User: What surface does this nanobody cover on its target, a bacterial DUF4224 domain-containing protein?

Target sequence: MIATQVPDRRKPDAEQVSNSIHWHAMTAEQQLAFYRLQGYGYRLLFVRNLLSGPLAIIAQHAQLATISSAGELDLQPDIRLRA

Starting nanobody: QVQLVESGGGLVQAGGSLRLSCAASGSFLSVLISGWYRQAPGKERELVAAILSNGKTEYADSVKGRFTISRDNAKNTVYLQMNSLKPEDTAVYYCNFLLVFLRGGDLDVEDYWGKGTPVTVSS

Predicted starting complex, target first:
Amino acid sequence: MIATQVPDRRKPDAEQVSNSIHWHAMTAEQQLAFYRLQGYGYRLLFVRNLLSGPLAIIAQHAQLATISSAGELDLQPDIRLRA
Amino acid sequence: QVQLVESGGGLVQAGGSLRLSCAASGSFLSVLISGWYRQAPGKERELVAAILSNGKTEYADSVKGRFTISRDNAKNTVYLQMNSLKPEDTAVYYCNFLLVFLRGGDLDVEDYWGKGTPVTVSS
Repeated sequence: MIATQVPDRRKPDAEQVSNSIHWHAMTAEQQLAFYRLQGYGYRLLFVRNLLSGPLAIIAQHAQLATISSAGELDLQPDIRLRA
Repeated sequence: QVQLVESGGGLVQAGGSLRLSCAASGSFLSVLISGWYRQAPGKERELVAAILSNGKTEYADSVKGRFTISRDNAKNTVYLQMNSLKPEDTAVYYCNFLLVFLRGGDLDVEDYWGKGTPVTVSS
């Protein structure tokens, strides 16, 4: 069965509302880690609720990173961005 | 833009097996997370299994040891092998992809869901 998909909202017209939702989905450890990174230009793109806890997905231009529920930063997730 | 192709559902007797598959195609850079959720009548949608780009997997306790998630990165396809099926596994199963895009020099992510694949396990 072939399904044509409508893209999910990742940039709502009210970006402030989207950021508030993702911010509040994070643990305190994640919020602290992300706050430190905002000064370097990282944006909070999404928070995925996994069984192990929320996973925050952040990006600075072409650099993707994740923050675990315990606040552990992974600057090199296994994403192939260069040829 | 992005298209998902699902297959593998249907009717099976308790104790049987099914394999679900879901392939993503389109102009995306890579797959960050893929997985399967299910929703039984009158219940909330629940995460069944997920596989992250680094290969780590997660399983709901109710399916551990019976279900196996896997992927084929060359085909951008995620699979759910469902063994030892029980009537309580009856649900609509939804594949899910969190995809990575490069737009104007900036990375972004976008969440995509399948239409749903009915699975019925008869007693």

Model: It covers a largely hydrophobic set of strands and loops, including the target's F46, L50, L51, I57 and L64, with charged R48 among them. The binder's CDR3 lies along the strands, CDR2 meets the target's L50 to S52 stretch, and CDR1 reaches toward the target's C-terminal end. Numbering runs sequentially along each chain, without an antibody scheme. Every structure, gain, loss and unchanged result here is a computational estimate, not a measurement.

User: What happens with E58Y and D111W in the binder?

Model: E58 lies against target L50, L51 and S52, hydrogen bonding to the last two, while D111 touches target F46 and forms a salt bridge with R48. Replacing both brings a large predicted loss, so the starting design remains the template, the best design so far. No reliable pose emerges. Two bulky aromatics probably cannot replace the acids' polar bonds, though their effects are not separated.

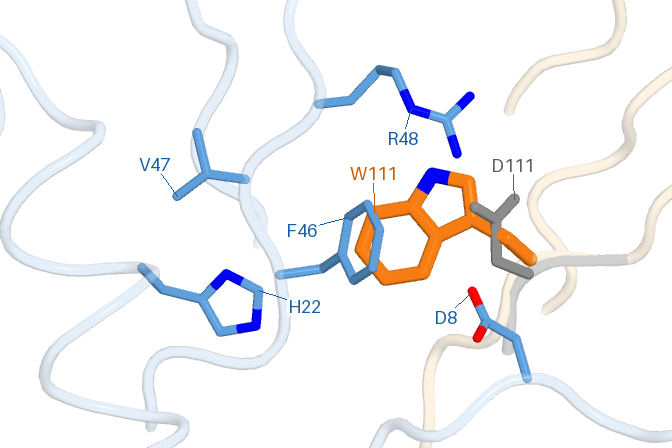
D111W is overlaid on the earlier pose, with the old side chain gray, the new one orange, and target D8, H22, F46, V47 and R48 blue. Here and below, any dashes link polar atoms that lie close in one sampled model; the text follows the consensus of the predictions, so the two can differ.

User: How about L102R with L107F, both in CDR3?

Model: L102 has no consistent partner, while L107 rests on target A62, Q63 and L64 and bonds through its backbone to R43 and H61. The pair gives a predicted gain and becomes the template. R102 hydrogen bonds to the backbone of target H61; F107 drops its own bond there but adds contact with A59. The ring may fill this patch better while arginine secures the loop, but neither change can be credited alone.

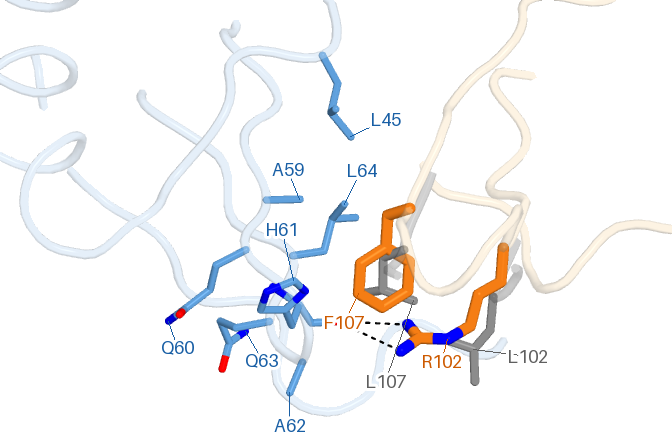
L107F and L102R appear with target L45 and A59 through L64.

User: What do S30K and V109I do?

Model: S30 in CDR1 touches target I79, and V109 in CDR3 sits on target L45 and F46. The predicted loss is large, and the template stays. The binder cannot be placed with confidence, so contacts offer no explanation. Crowding by isoleucine and a poorly placed lysine charge are both possible.

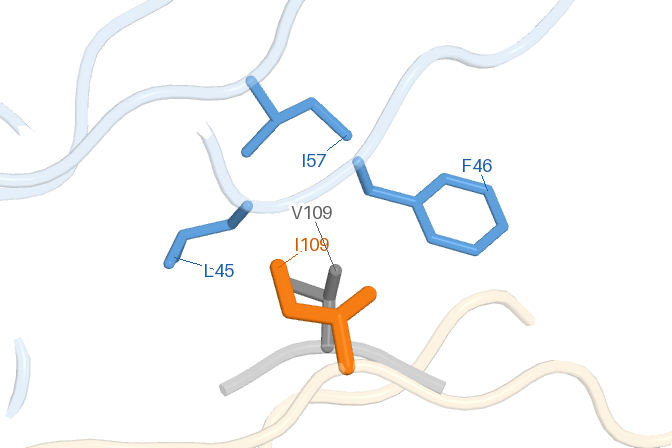
V109I is shown with target L45, F46 and I57.

User: And A50F with Y59W in CDR2?

Model: A50 only grazes target L50, as Y59 does target L51. This design is dropped after a large predicted loss. F50 now rests against target L50, while W59 still hardly reaches L51. The contacts do not explain the loss; perhaps the larger rings disturb the binder's own packing.

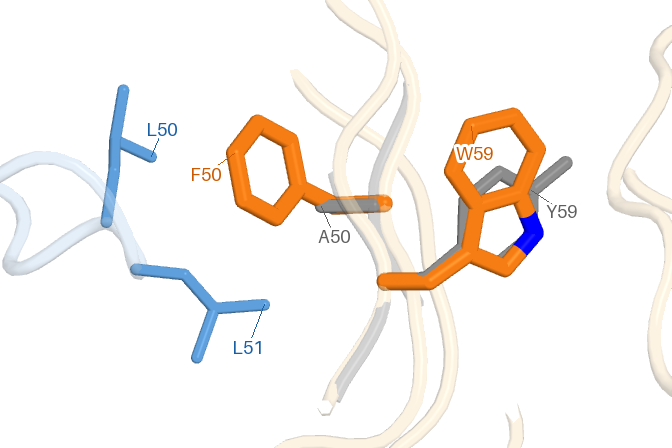
A50F and Y59W appear near target L50 and L51, with the old binder overlaid on the new pose.

User: What about S30Y?

Model: In the template, S30 contacts target I79. The prediction is essentially unchanged, and the template is retained. Tyrosine only brushes target L64, and the binder loses S53's hydrogen bond to target Q76 and V100's contact with I79. The ring seems tolerated without adding much.

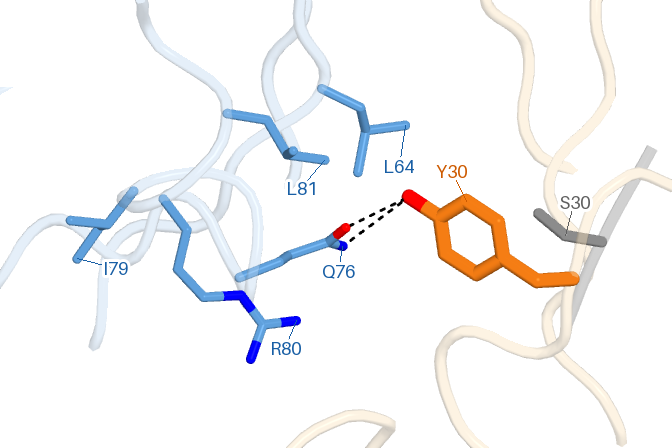
S30Y is drawn with target L64, Q76, I79, R80 and L81.

User: What if S30Y comes with V31A?

Model: S30 again starts against target I79, while its neighbor V31 has no stable target contact. Together they yield a predicted gain, and both enter the template. Y30 skims target L64, P77 and D78, A31 makes no lasting contact, and binder L32 picks up target T66. Since tyrosine alone is neutral, V31A makes the difference in this setting, possibly by letting CDR1 settle differently.

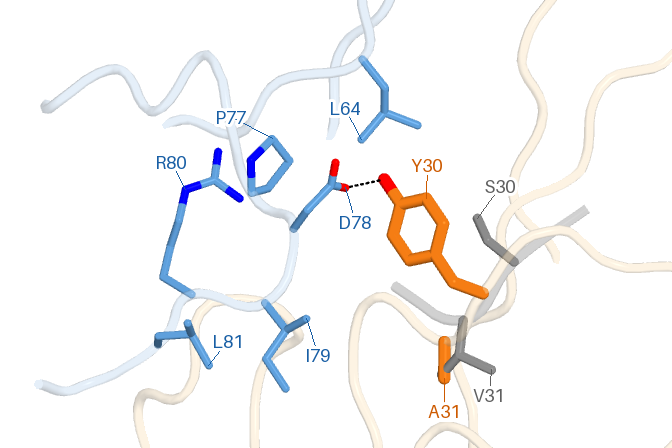
S30Y and V31A appear with target L64 and P77 through L81.

User: How does D111P fare?

Model: D111 supplies CDR3's salt bridge to target R48. A large predicted loss follows, and aspartate stays. The binder adopts a different pose, with proline just grazing target Y35. Proline removes the charge and restricts the backbone, and either could undo the original arrangement.

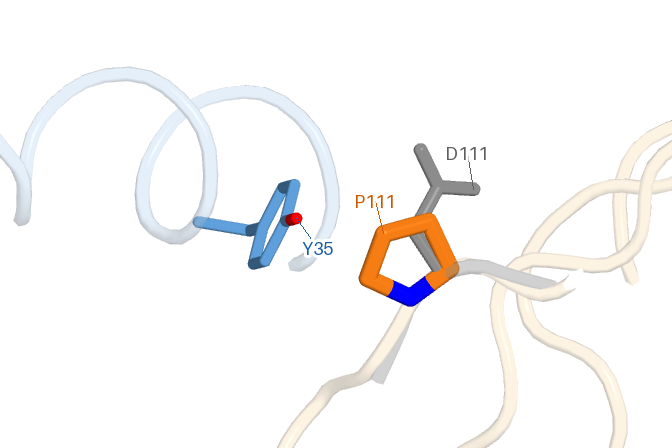
D111P is shown near target Y35, with the old binder overlaid on the new pose.

User: What comes of the reversions Y30S and F107L?

Model: Y30 lightly touches target L64, P77 and D78, and F107 covers target A59, A62, Q63 and L64. Reverting them is a predicted loss, so both aromatics remain. S30 contacts target L81. L107 makes backbone bonds to target R43 and H61 but lies against only A62 and L64, and binder R102 loses its bond to H61. Reduced coverage may be the cost, though either change could contribute.

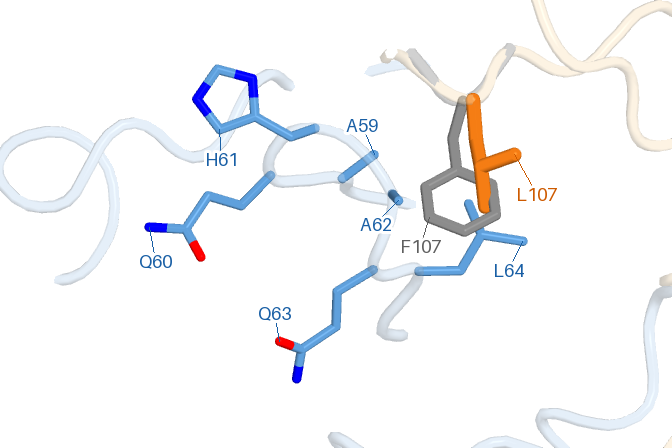
F107L is drawn with target A59 through L64.

User: And N96D with V109R in CDR3?

Model: N96 is just within reach of target R48, while V109 nestles against target L45, F46 and I57. The result is a large predicted loss, and neither is kept. In a shifted pose, D96 forms a salt bridge with target R48, but R109 retains only F46. A long, charged side chain probably suits this hydrophobic patch poorly, although the aspartate may share the blame.

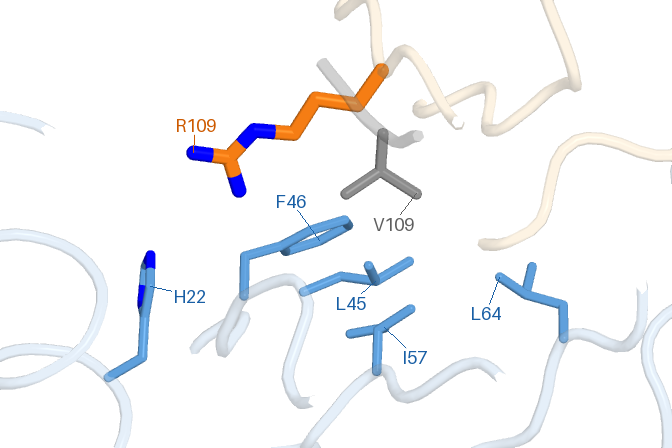
V109R appears with target H22, L45, F46, I57 and L64.

User: What does S34M do?

Model: S34 in CDR1 has no persistent contact with the target. Methionine produces a predicted gain and joins the template. It has no such contact either, but binder S53 and framework N73 now touch target L81. The effect looks indirect, perhaps through better packing inside the binder that repositions its loops.

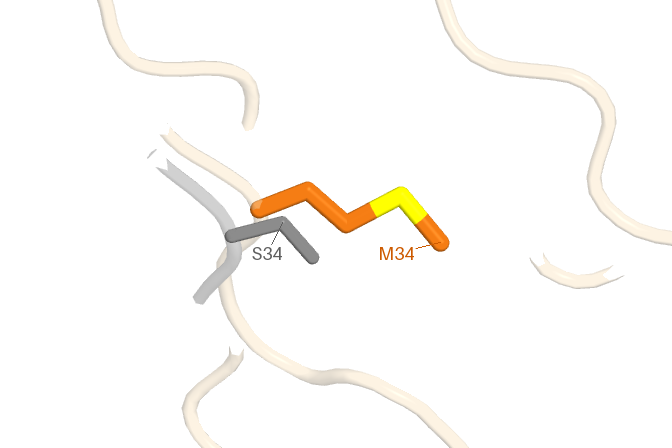
S34M is shown with no target residue close enough to draw.

User: How about L32W and D111V?

Model: L32 in CDR1 sits among target I57, L64, T66 and P77, and D111 pairs with target R48. The design shows a large predicted loss and is set aside. The binder docks differently, with W32 against target W23, M26 and Q31, hydrogen bonding to the last, and V111 brushing Q38. An oversized ring, the missing salt bridge or both could disfavor the original site.

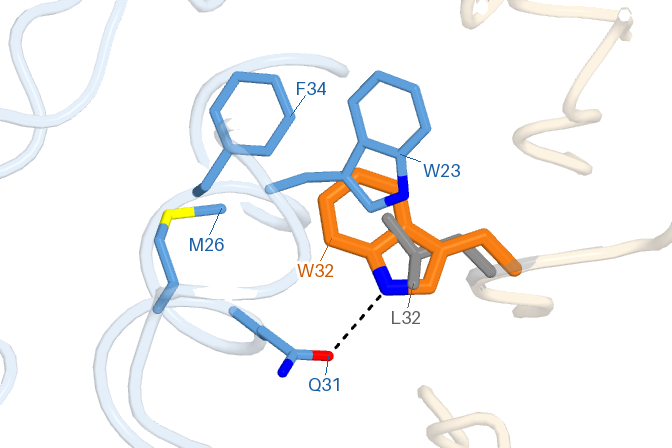
L32W appears with target W23, M26, Q31 and F34, with the old binder overlaid on the new pose.

User: What about I33V?

Model: I33 in CDR1 leans on target R48. Shortening it causes a predicted loss, so isoleucine stays. Valine makes only glancing contact with target R48, L50 and L55. Arginine has a nonpolar stem as well as a charged tip, and isoleucine's extra carbon may be needed to reach it.

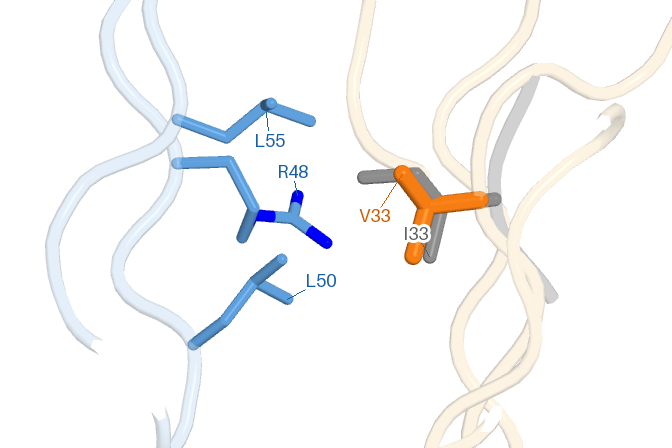
I33V is drawn with target R48, L50 and L55.

User: And V100G together with D111S?

Model: In CDR3, V100 touches target L64 and D111 holds the salt bridge to R48. There is a large predicted loss, leaving the template as it is. The pose changes: G100 has no regular partner, and S111 hydrogen bonds to target E15 and Q38. Every design replacing D111 loses or changes the pose, suggesting that its charge pair helps position the binder.

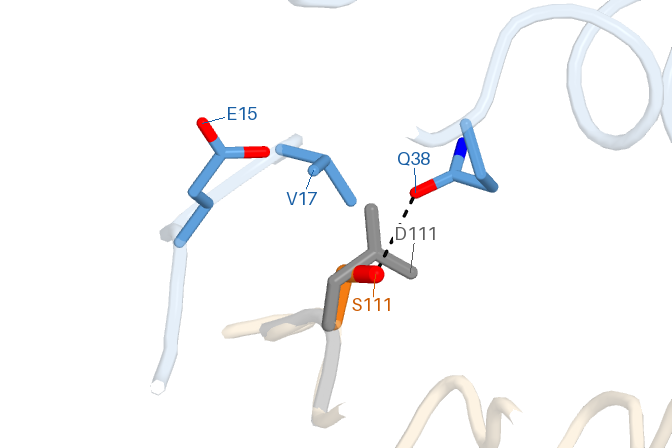
D111S appears with target E15, V17 and Q38, with the old binder overlaid on the new pose.

User: What happens with S53G and F107G?

Model: S53 in CDR2 bonds to the backbone of target P77 and touches L81, while F107 spans target A59 and H61 through L64. The glycines give a predicted loss and are not kept. G53 makes a backbone bond to target I79, and G107 to R43 and H61, but the ring's packing disappears and binder L32 leaves target L64 and T66. Backbone bonds apparently cannot make up for the missing side chains.

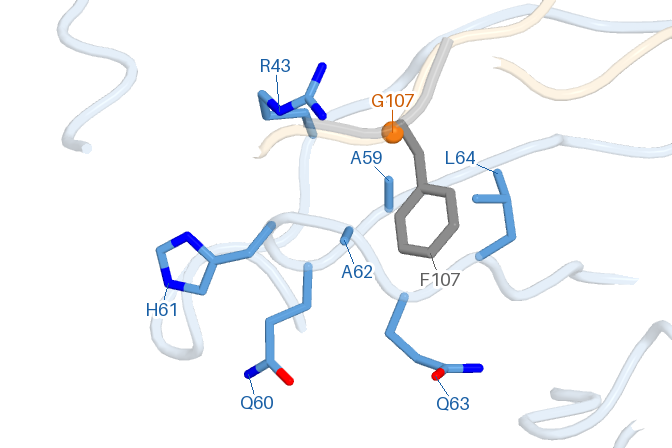
F107G is shown with target R43 and A59 through L64.

User: How does L52M turn out?

Model: Binder L52 in CDR2 sits at the fringe of target L50 and L55. The prediction is a loss, and leucine remains. Methionine settles onto target L55, and binder N54 adds a backbone bond to target R80. These added contacts leave the loss unexplained.

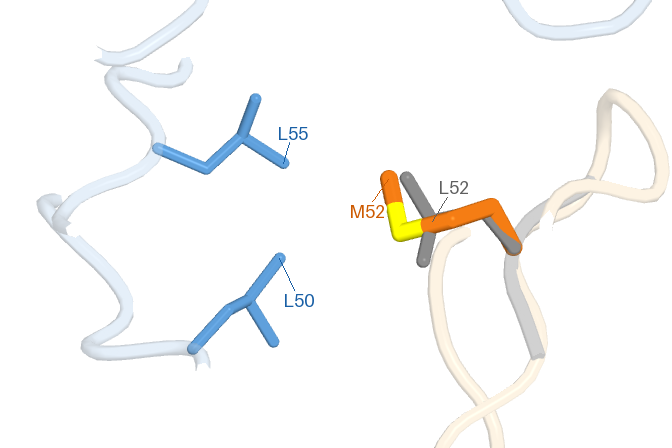
L52M appears beside target L50 and L55.

User: What of V100A and D108H in CDR3?

Model: V100 rests on target L64, and D108 skims target L45. This pair is passed over with a predicted loss. Alanine scarcely reaches target L64, histidine finds no steady partner, and CDR1's contacts rearrange. Thinner hydrophobic cover on target L64 is a plausible cause, but the histidine's part is unresolved.

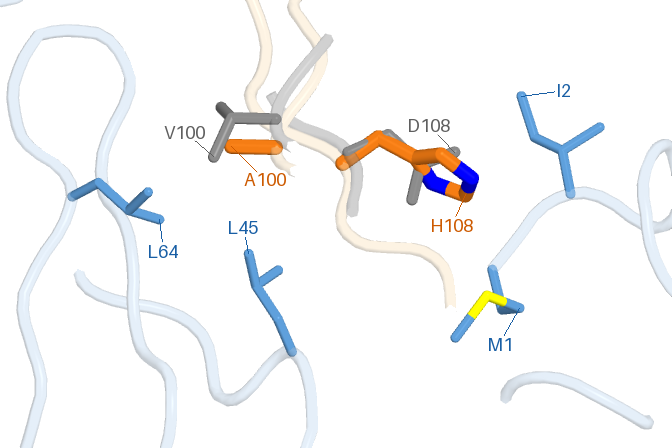
V100A and D108H are drawn with target M1, I2, L45 and L64.

User: And Y30N with R102W?

Model: Y30 lies against target D78 and L81, and R102 bonds to the backbone of target H61. The template holds, as the predicted loss is large. N30 touches target I79 and R80, bonding to the latter's backbone, while W102 contacts target A62 and L81. The bond to H61 disappears, as does binder N54's backbone bond with target P77. The new contacts may be displacing more useful ones.

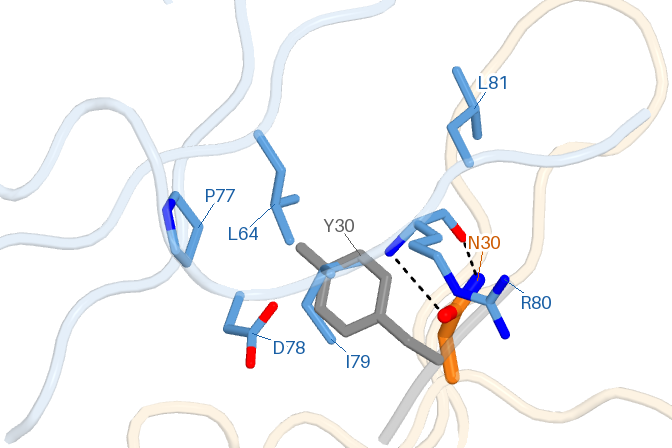
Y30N appears with target L64 and P77 through L81.

User: What does N54Q do?

Model: N54 in CDR2 hydrogen bonds to target D74 and pairs backbone to backbone with P77. Lengthening it leads to a predicted loss, so asparagine stays. Glutamine keeps the bond to target D74 and touches R80, but the P77 bond goes, along with binder L32's contact with target T66. The shorter amide probably allows both bonds at once.

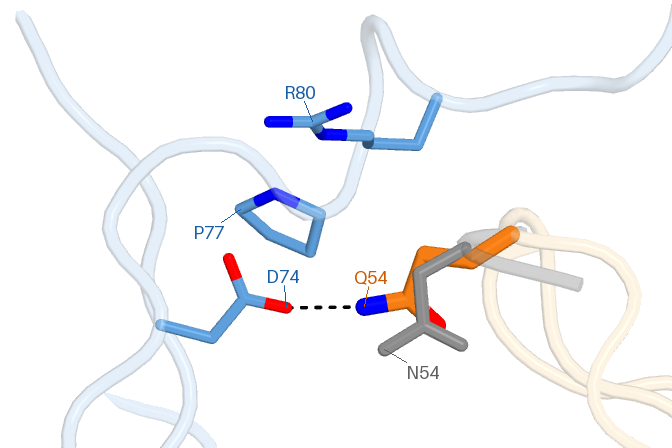
N54Q is shown with target D74, P77 and R80.

User: How about L32V with F107L?

Model: L32 contacts target I57, L64, T66 and P77, and F107 covers target A59 and H61 through L64. A predicted loss results, and neither change is carried forward. V32 retains only target L64. L107 has backbone bonds to target R43 and H61, but its packing narrows to A62, Q63 and L64. Both smaller side chains seem to underfill their sites.

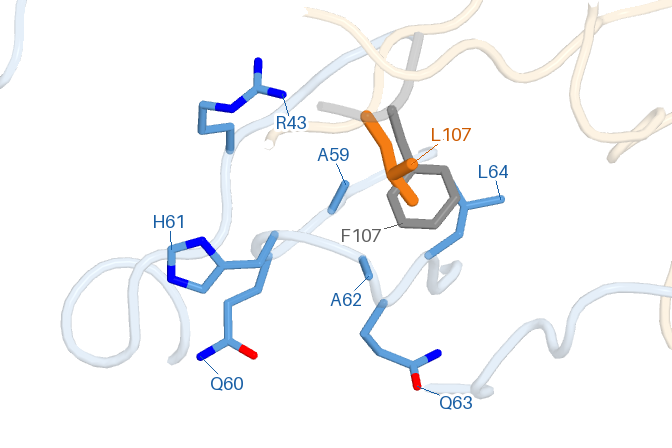
F107L is drawn with target R43 and A59 through L64.

User: Which design is best overall?

Model: It is the template carrying S30Y, V31A, S34M, L102R and L107F, a large predicted gain over the start, with moderate confidence in its modelled interface.

Final sequence: QVQLVESGGGLVQAGGSLRLSCAASGSFLYALIMGWYRQAPGKERELVAAILSNGKTEYADSVKGRFTISRDNAKNTVYLQMNSLKPEDTAVYYCNFLLVFRRGGDFDVEDYWGKGTPVTVSS

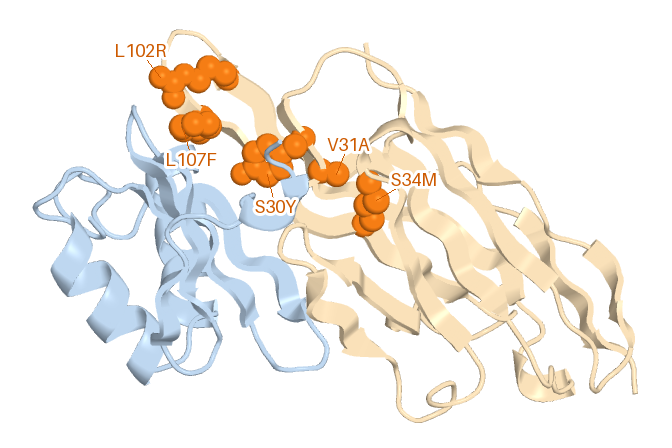
The whole final complex shows the target pale blue, the binder pale orange, and side chains that differ from the start as orange spheres.

User: What does this target want from a binder?

Model: The predictions favor closely fitted hydrophobic contacts around a charge pair. Target R48 is best met by the binder's acidic D111, with I33 alongside. The binder's aliphatic L32, L98, V100 and V109 cover target L45, F46, I57 and L64, while aromatic F107 and hydrogen-bonding R102 engage the target's H61 loop.

Around that core, the favored design keeps binder E58 bonded to target L51 and S52, and short, polar S53 and N54 near target D74 and P77. In CDR1, the predictions also prefer small A31 beside Y30, and methionine at 34, although neither A31 nor M34 steadily touches the target.

They disfavor replacing D111, trimming the binder's hydrophobic side chains at 32, 33, 100 or 107, lengthening N54 or putting methionine at 52. Designs with charge at 109 or large rings at 32, 50 or 58 also fare poorly. Many of these changes come only in pairs, so their individual costs remain uncertain.